Student: The target is excisionase from Hyphomonadaceae: MNTMTNNSQSTDSKLRPAFATIKDWVTISGISRSKTYELLNIGDLKAVRVGGRTLIDVEAGLDWLGQQPQWNGKS

The starting antibody Fv is: VH: EVQLQQSGAELVKPGASVKLSCTASGFILFGNEIHWVKQRPEQGLEWIGRIFPKFGFIKYDPKFQGKATITADTSSNTAYLQLSSLTSEDTAVYYCARLGADTYWGQGTTLTVSS VL: DIVLTQSQKFMSTSVGDRVSVTCKASQNIKNRLAWYQQKPGQSPKALIYSASNRHSGVPDRFTGSGSGTDFTLTISNVQSEDLAEYFCQQSESTLLTFGGGTKLEIK

Computed backbone of the complex, before any changes:
């Protein structure tokens, strides 16, 4: 059985970073690098710049993702 | 069609705990963010928190830290709100909702805390 | 916390009138504002998302406008079934908040 137990309790056994590089954000979210830059450019994702690096606000990004339209399902 | 079906009304004593449920149909809970909202007539709508099961993302309004625990069981497509150490201030209608571009509200669960 | 203020708790109007419900945010929330209608004994019903987009099935007489800190829900040609409480809600912050509500009554 390869189904993960997705009914895990709310206590997280592994901490997510509060901010992530673009590379790590792609890994966390599954959103491509190019789509990530597109979303940053239109303001749907939030980031800060530190020494020329772009760091994604992970909490805000996941919240935005959770409010996107439901996939229609083509049955 | 999309529905959020909430559990029935509860009458409980102060100091007890209660667990309210919200079962989704027409969409998969795992890939969606579900919010919980409290409503008292004089207080309006108060956001309690949300859960996004796919990412284990759970966040609460600070006023409900320690009071509320939000969980989900993706195998039953059901989200839960547990309220502990109940007082008369917890008497309210509780809604679950999917918010955003596609918005759906449950029918609400009335909780009465009475001595 | 981002505070949403609906300065008028009650408003009274007549069928056929135009009425505007206001919502002021304590800080810039861009267009991340929703409007809900709640009739007595019912769950909230979505009217507007992203400040100005009507949800499916919402009559054209409901119009959302504004950005930044000042937002308005305008109901033109008010109908008797528009008797309800109207709430704004912001989603710019990950701590979502609601306005205090505005009850619309028909004379």
């Amino acid at each position: 059985m390869n189904t993960m137990t997705n009914n895990s309790q709310s206590t997280d056994s592994k901490l997510r970073p509060a901010f992530a590089t673009i590379k790590d954000w792609v890994t966390i979210s599954g959103i491509s690098r190019s789509k990530t830059y597109e979303l940053l450019n239109i303001g749907d994702l939030k980031a800060v710049r530190v020494g020329g690096r772009t760091l994604i606000d992970v909490e805000a990004g996941l919240d935005w993702l959770g409010q996107q339209p439901q996939w229609n399902g083509k049955s | 069609e999309v529905q959020l079906q909430q559990s029935g009304a509860e009458l409980v004593k102060p100091g007890a705990s209660v667990k309210l449920s919200c079962t989704a149909s027409g969409f998969i809970l795992f890939g969606n963010e579900i919010h919980w909202v409290k409503q008292r007539p004089e207080q309006g709508l108060e956001w309690i928190g949300r859960i996004f099961p796919k990412f284990g993302f759970i966040k609460y309004d600070p006023k409900f830290q320690g009071k509320a625990t939000i969980t989900a069981d993706t195998s039953s497509n059901t989200a839960y709100l547990q309220l502990s150490s109940l007082t008369s201030e917890d008497t309210a209608v509780y809604y679950c909702a999917r918010l955003g571009a596609d918005t759906y509200w449950g029918q609400g669960t009335t909780l009465t805390v009475s001595s | 916390d981002i505070v949403l203020t609906q300065s008028q708790k009650f408003m009274s109007t007549s069928v056929g009138d135009r009425v505007s419900v206001t919502c002021k945010a304590s800080q810039n929330i861009k267009n991340r504002l929703a409007w809900y209608q709640q009739k007595p004994g019912q769950s909230p019903k979505a009217l507007i998302y992203s400040a100005s987009n009507r949800h499916s099935g919402v009559p054209d007489r409901f119009t959302g406008s504004g950005s930044g800190t000042d937002f308005t829900l305008t109901i033109s040609n008010v109908q008797s079934e528009d008797l309800a409480e109207y709430f704004c809600q912001q989603s710019e912050s990950t701590l979502l908040t609601f306005g205090g509500g505005t009850k619309l009554e028909i004379k």

Tutor: Every structure and outcome here is predicted by a model, with no binding measured.

Student: With each chain numbered sequentially, the first substitution is VH E33F, in CDR-H1. What happens?

Tutor: The starting design has no reliable pose, so VH Glu33 has no assignable partners. Exchanging its acid for an aromatic ring leaves the score about level. The placement stays uncertain, and the start remains the working design.

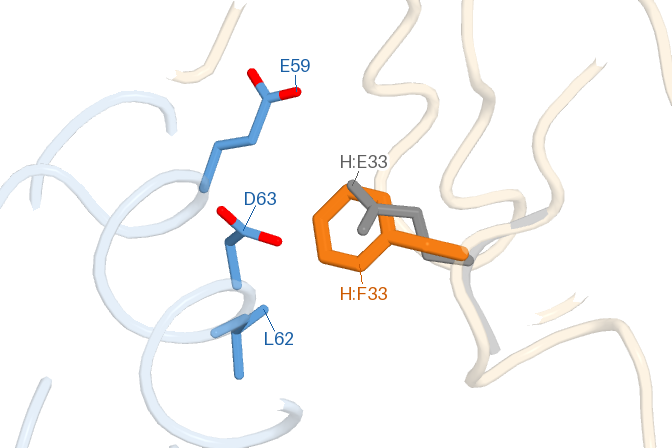
VH E33F, with the old binder laid onto the new pose, shows the old side chain in gray, the new in orange, and target Glu59, Leu62 and Asp63 in blue. Throughout, dashed lines are the polar contacts of just the one model drawn; only those that persist from model to model count as bonds in the text.

Student: What about VH D102L, in CDR-H3?

Tutor: The contacts of VH Asp102 are equally unknown. Predicted affinity falls with the hydrophobic leucine, and no trustworthy pose emerges to explain why.

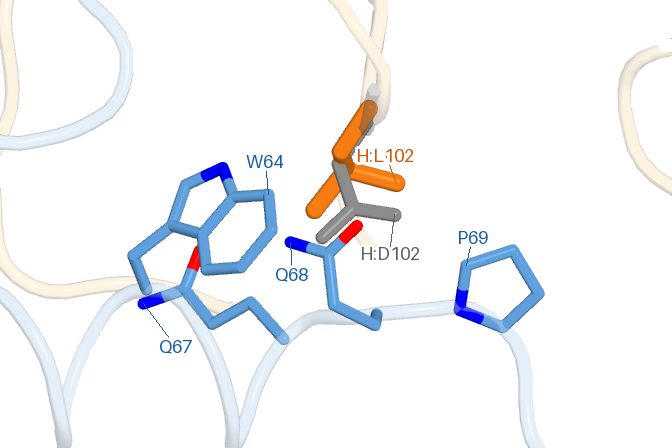
VH D102L appears with target Trp64, Gln67, Gln68 and Pro69, the old binder overlaid on the new pose.

Student: And VH F30Y, E33F and F57R together?

Tutor: None of the original residues, in CDR-H1 and CDR-H2, can be placed against the target. The combination scores below the working design. Its pose is unresolved too, and no single substitution can be blamed.

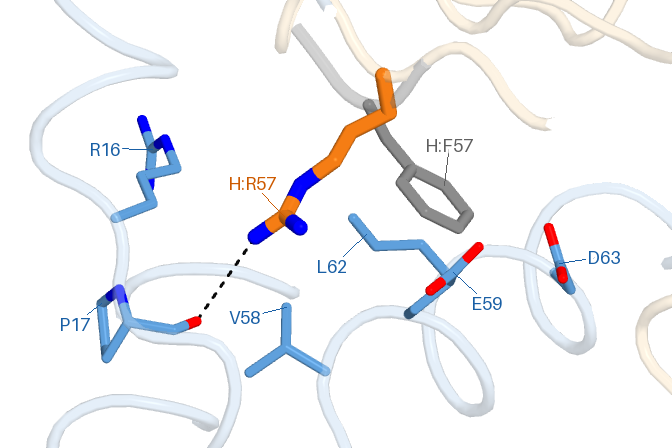
VH F57R is shown with target residues including Arg16, Glu59, Leu62 and Asp63.

Student: Suppose the charge is reversed with VH D102R?

Tutor: Again the aspartate has no known partner. The calculation disfavors arginine, without a dependable structure to suggest a cause.

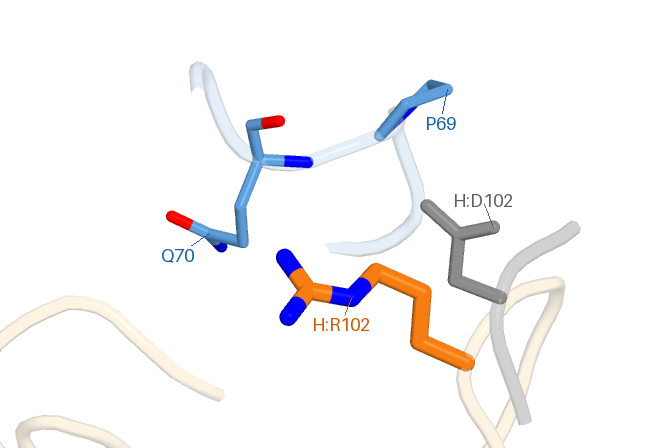
VH D102R is drawn with target Pro69 and Gln70.

Student: How does another reversal, VH E33K, fare?

Tutor: What the glutamate touches is still open. Lysine is inferior by the score, and the binder remains unsettled, so we cannot point to any particular charge pair.

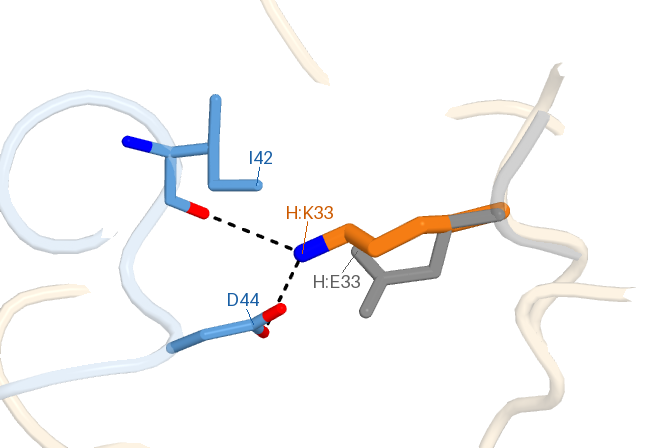
VH E33K appears with target Ile42 and Asp44, the old binder superimposed on the new pose.

Student: What does VH K59Y do in CDR-H2?

Tutor: VH Lys59 has no defined contacts at this stage. Predicted affinity falls when its flexible, charged chain becomes a phenol ring. The pose is too uncertain to interpret.

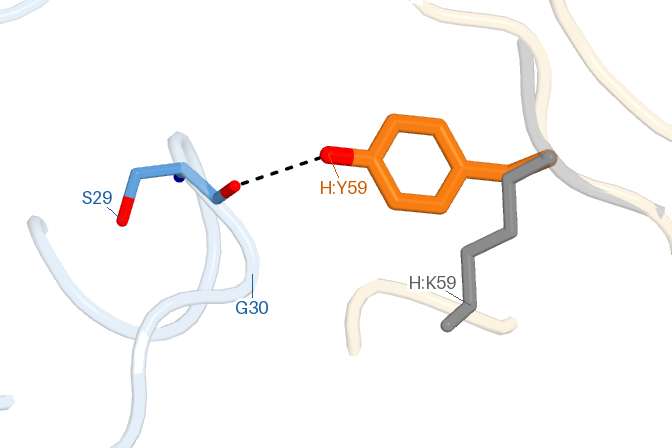
VH K59Y is shown with target Ser29 and Gly30, the old binder laid over the new pose.

Student: The next step combines VH R50Y and G56H with VL T94A. What comes of it?

Tutor: These sit in CDR-H2 and CDR-L3, with no established partners. The set is disfavored by the calculation. It yields no credible pose, and the individual effects cannot be separated.

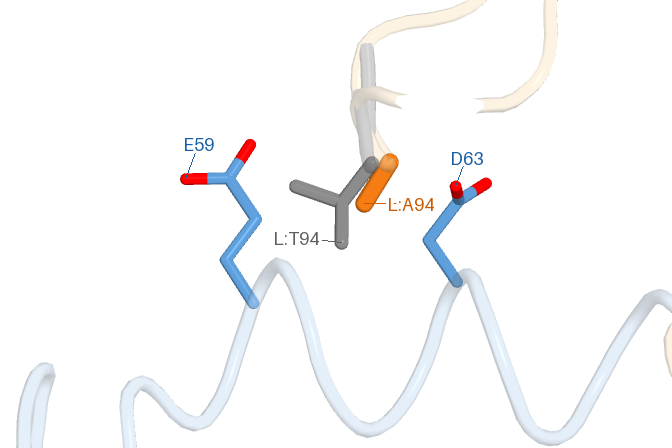
VL T94A appears with target Glu59 and Asp63, the old binder overlaid on the new pose.

Student: And VH R98V?

Tutor: VH Arg98 lies at the base of CDR-H3, its contacts undetermined. The short, nonpolar valine scores below it, for no structural reason we can see. No substitution so far is carried forward.

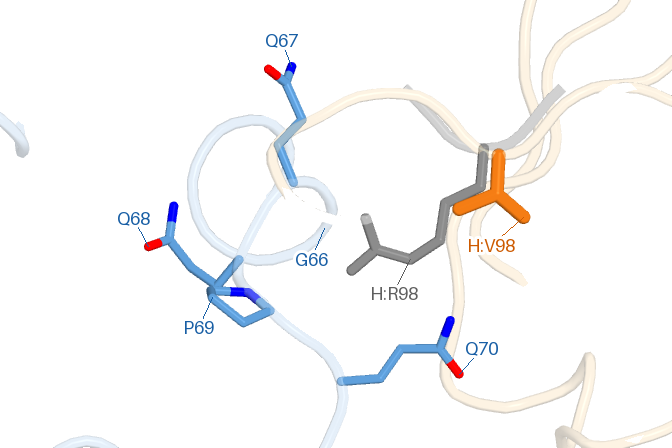
VH R98V is drawn with the target stretch from Gly66 to Gln70.

Student: What about VH F57M?

Tutor: VH Phe57, in CDR-H2, likewise has no assignable contacts. With methionine, predicted affinity rises, and this becomes the working design. There is now a credible pose, in which VH Met57 rests against Glu59, Leu62 and Asp63 on a target helix. A flexible, unbranched chain may fit between that leucine and the stems of the acids more easily than a rigid ring.

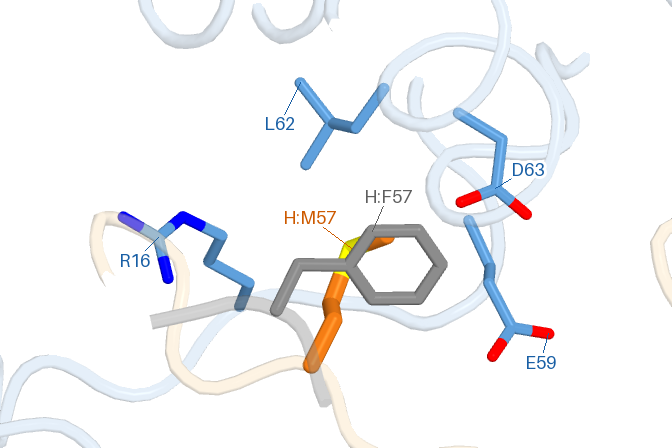
VH F57M is shown with target Arg16, Glu59, Leu62 and Asp63.

Student: From there, what do VH E33F, M57R and I58L do together?

Tutor: VH Glu33 lies against target Asp63 and Gly66 and hydrogen-bonds to Gln67, though Asp63 shares its negative charge. VH Met57 covers the helical patch just described, while VH Ile58 has no persistent contact. The variant scores far below the working design and is dropped. The defined pose disappears, perhaps because two contacting side chains change at once, but this step cannot apportion the loss.

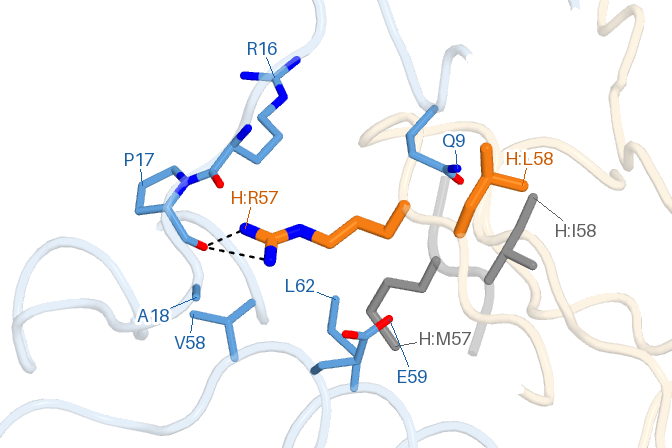
VH M57R and I58L appear with target residues including Arg16, Val58, Glu59 and Leu62.

Student: How about VH R50Y alone?

Tutor: VH Arg50 forms salt bridges with target Glu59 and Asp63. Predicted affinity falls sharply with tyrosine, so arginine stays. The binder can no longer be placed reliably, probably because a neutral ring cannot balance those neighboring acids.

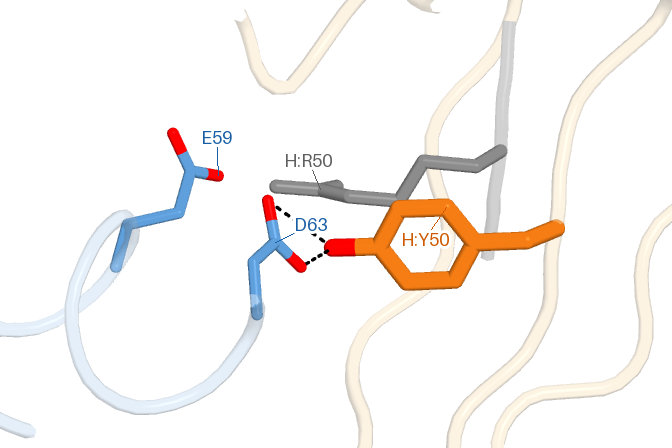
VH R50Y is drawn with target Glu59 and Asp63.

Student: And VH E33F alone, now that VH Met57 is present?

Tutor: The glutamate has its hydrogen bond to target Gln67 and its contacts with Asp63 and Gly66. Phenylalanine is strongly disfavored by the calculation and is not kept. The pose becomes uncertain again. Removing an acid beside another acid sounds helpful, but a bulky, nonpolar ring may not suit this polar spot. The same substitution made little difference at the start, when there was no settled interface to lose.

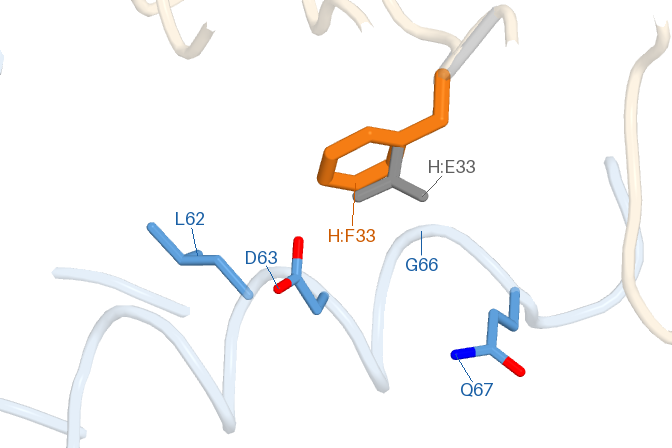
VH E33F is shown with target Leu62, Asp63, Gly66 and Gln67.

Student: What happens with VL S91L, in CDR-L3?

Tutor: VL Ser91 only grazes target Gln67. Leucine is superior by the score and joins the working design. It packs against Gln67, suggesting that the longer side chain fills space serine leaves open. The pose also shifts: VH Phe55 gains contact with target Leu65, while VL Thr94 leaves target Asp63. The benefit may therefore extend beyond the substituted site.

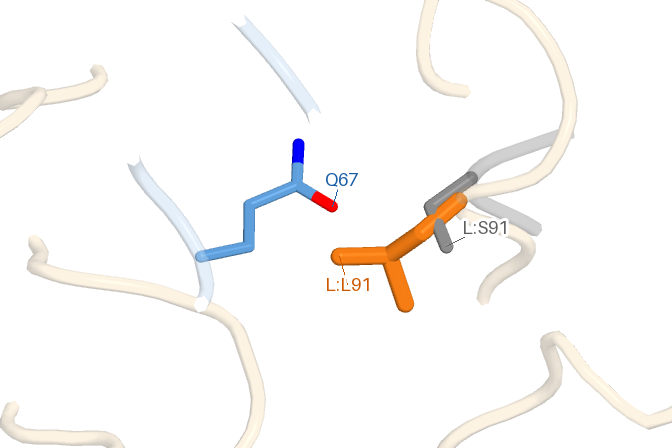
VL S91L appears with target Gln67.

Student: What about VH R50K?

Tutor: The arginine is still paired with target Glu59 and Asp63. Predicted affinity is essentially unchanged, and the working design keeps arginine. Lysine preserves both salt bridges and also lies against Asp63. Elsewhere, VH Lys59 gains packing against target Glu59, and VH Arg98 and VL Lys30 hydrogen-bond to the target backbone at Gly66 and Gly43, respectively. VH Glu33 loses its contact with Gly66. Taken with the tyrosine result, this suggests that positive charge matters more here than arginine's exact shape.

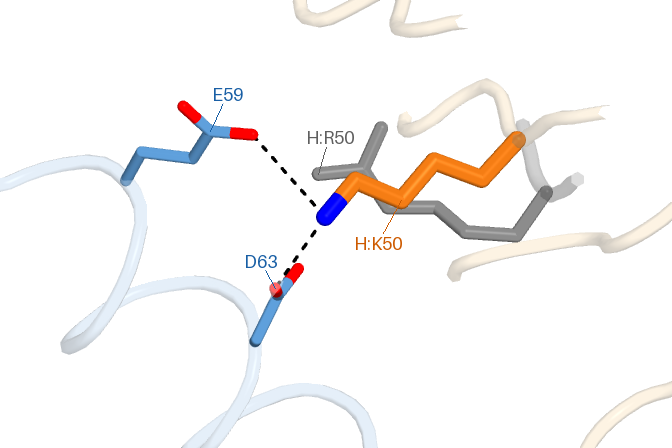
VH R50K is drawn with target Glu59 and Asp63.

Student: How does VH E33F behave with VL Leu91 in place?

Tutor: Here VH Glu33 touches target Gly66 and the like-charged Asp63, without the earlier hydrogen bond to Gln67. Phenylalanine is far inferior by the score, so glutamate stays. Once more no reliable pose remains. That hydrogen bond therefore seems an incomplete explanation, and a poor fit of the ring against the helix looks more plausible.

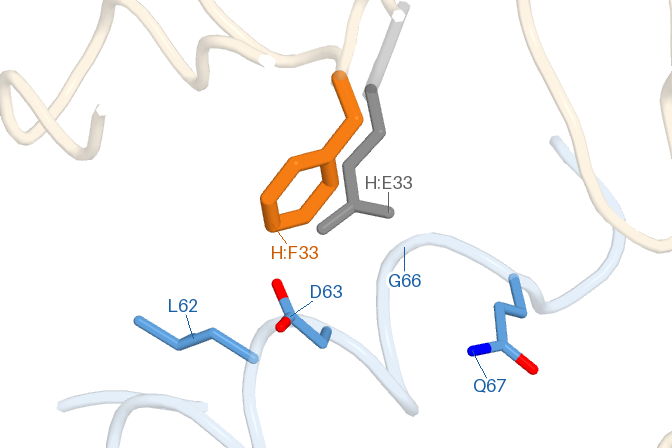
VH E33F appears alongside target Leu62, Asp63, Gly66 and Gln67.

Student: What follows from VH D102T and Y104E together with VL R32K?

Tutor: In CDR-H3, VH Asp102 rests on target Pro69 and hydrogen-bonds to the backbone of Gln70, while VH Tyr104 makes no lasting contact. In CDR-L1, VL Arg32 lies against target Asp44 and forms a salt bridge with it. The combination scores above the working design, and all three substitutions are carried forward.

VH Thr102 keeps the backbone hydrogen bond and now packs against Gln70. VH Glu104 has no regular partner either, and VL Lys32 retains the salt bridge without the packing. The binder shifts, bringing VH Val2 against target Asn72 and letting VH Arg98 hydrogen-bond to that residue. VH Gly26 also gains a backbone-to-backbone hydrogen bond with target Gly73. In exchange, VH Phe52 and Phe55 lose their respective contacts with target Leu62 and Leu65, and VH Arg98 releases the backbone of target Gln68. A better hold on the target's C-terminal loop may explain the gain, but no one substitution can take the credit.

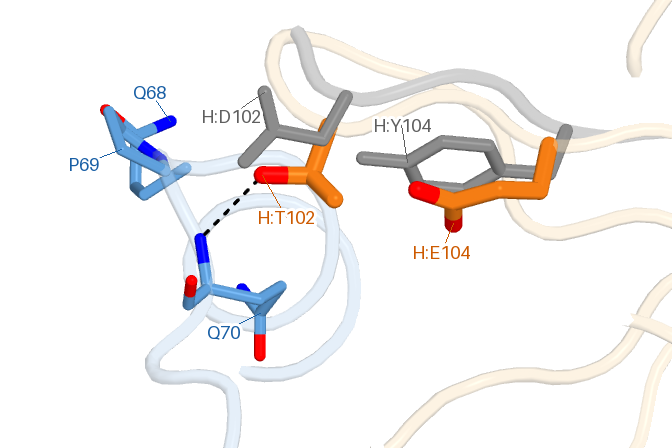
VH D102T and Y104E are shown with target Gln68, Pro69 and Gln70.

Student: And VH G56D, in CDR-H2?

Tutor: VH Gly56 has no consistent contact with the target. The calculation has no real preference between the two, so glycine stays. Aspartate only brushes target Arg16, apparently too lightly for their opposite charges to help.

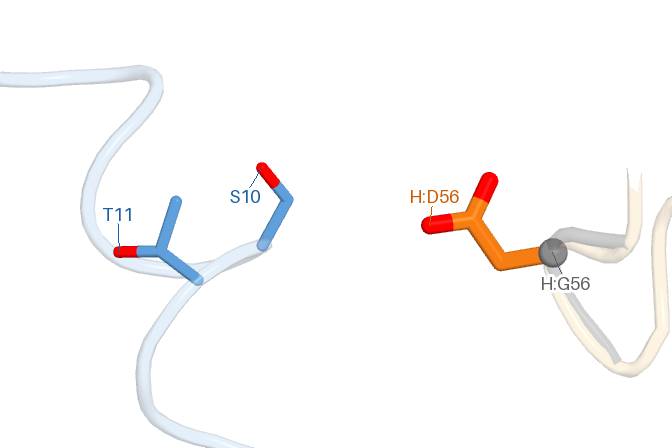
VH G56D is drawn with target Ser10 and Thr11.

Student: What does VH R98F do?

Tutor: VH Arg98 hydrogen-bonds to target Asn72. Predicted affinity falls steeply with phenylalanine, which is not kept. The ring finds no stable partner and the pose moves. VH Val2, Gly26 and Ala101 lose their respective contacts with target Asn72, Gly73 and Gln68. VH Phe27 and Asn32 now meet target Gln70, and VH Glu33 regains its hydrogen bond to target Gln67, but these evidently do not compensate. Arginine's long, polar side chain probably helps position the C-terminal loop, and the earlier valine could not offer such hydrogen bonding either.

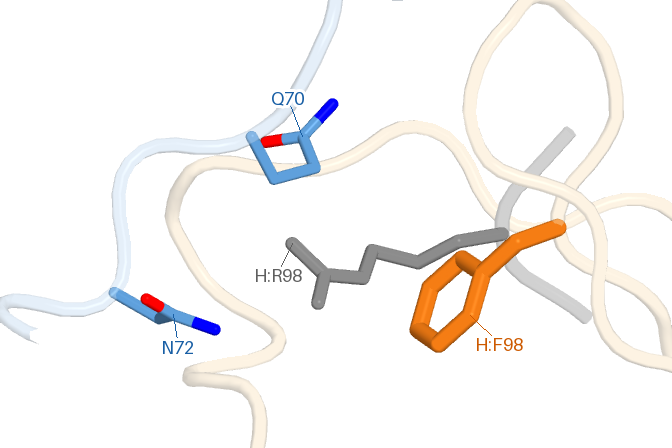
VH R98F appears with target Gln70 and Asn72.

Student: Which design is best overall?

Tutor: The one carrying VH F57M, D102T and Y104E with VL R32K and S91L. It scores far above the start, although its predicted interface is only moderately confident.

Its sequence is: VH: EVQLQQSGAELVKPGASVKLSCTASGFILFGNEIHWVKQRPEQGLEWIGRIFPKFGMIKYDPKFQGKATITADTSSNTAYLQLSSLTSEDTAVYYCARLGATTEWGQGTTLTVSS VL: DIVLTQSQKFMSTSVGDRVSVTCKASQNIKNKLAWYQQKPGQSPKALIYSASNRHSGVPDRFTGSGSGTDFTLTISNVQSEDLAEYFCQQLESTLLTFGGGTKLEIK

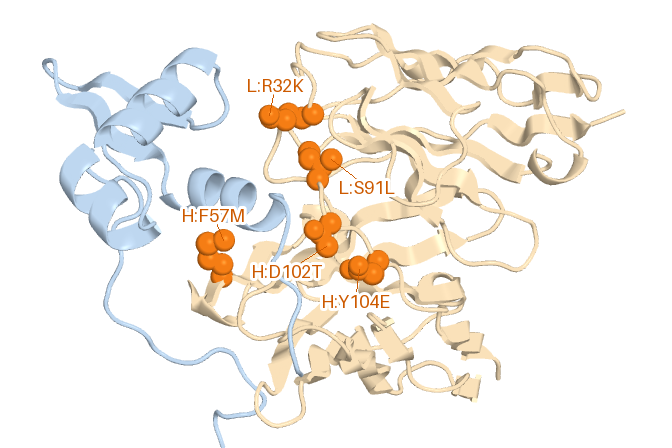
The whole final complex shows the target in pale blue and the binder in pale orange, with side chains that differ from the start as orange spheres.

Student: So what does this target want from a binder?

Tutor: At the target's acidic helix, the predictions favor positive charge beside flexible hydrophobic packing. VH Arg50 pairs with target Glu59 and Asp63, with lysine serving about equally, and VH Lys59 adds a salt bridge to Glu59. Methionine is preferred to phenylalanine at VH 57, against target Glu59 and Leu62, and leucine to serine at VL 91, against target Gln67. The final model also places VH Phe52 on target Gly66, VH Phe55 on target Arg16 and Leu62, and VL Thr94 on target Ala60 and Asp63, though no step isolates their value.

Along the target's C-terminal stretch, the favored design uses hydrogen bonds: VH Arg98 to Asn72, VH Thr102 to the Gln70 backbone, and the backbones of VH Ala101 and Gly26 to Gln67 and Gly73. VH Val2 and Ile28 add packing along that tail. On the VL side, Lys32 and Glu92 complement target Asp44 and Lys46. Support for VH Thr102 and VL Lys32 comes only from a combined step.

The predictions argue most strongly against aromatic rings in place of VH Glu33, Arg50 or Arg98. They favor keeping Glu33 over phenylalanine or lysine, even though it sits beside a target acid.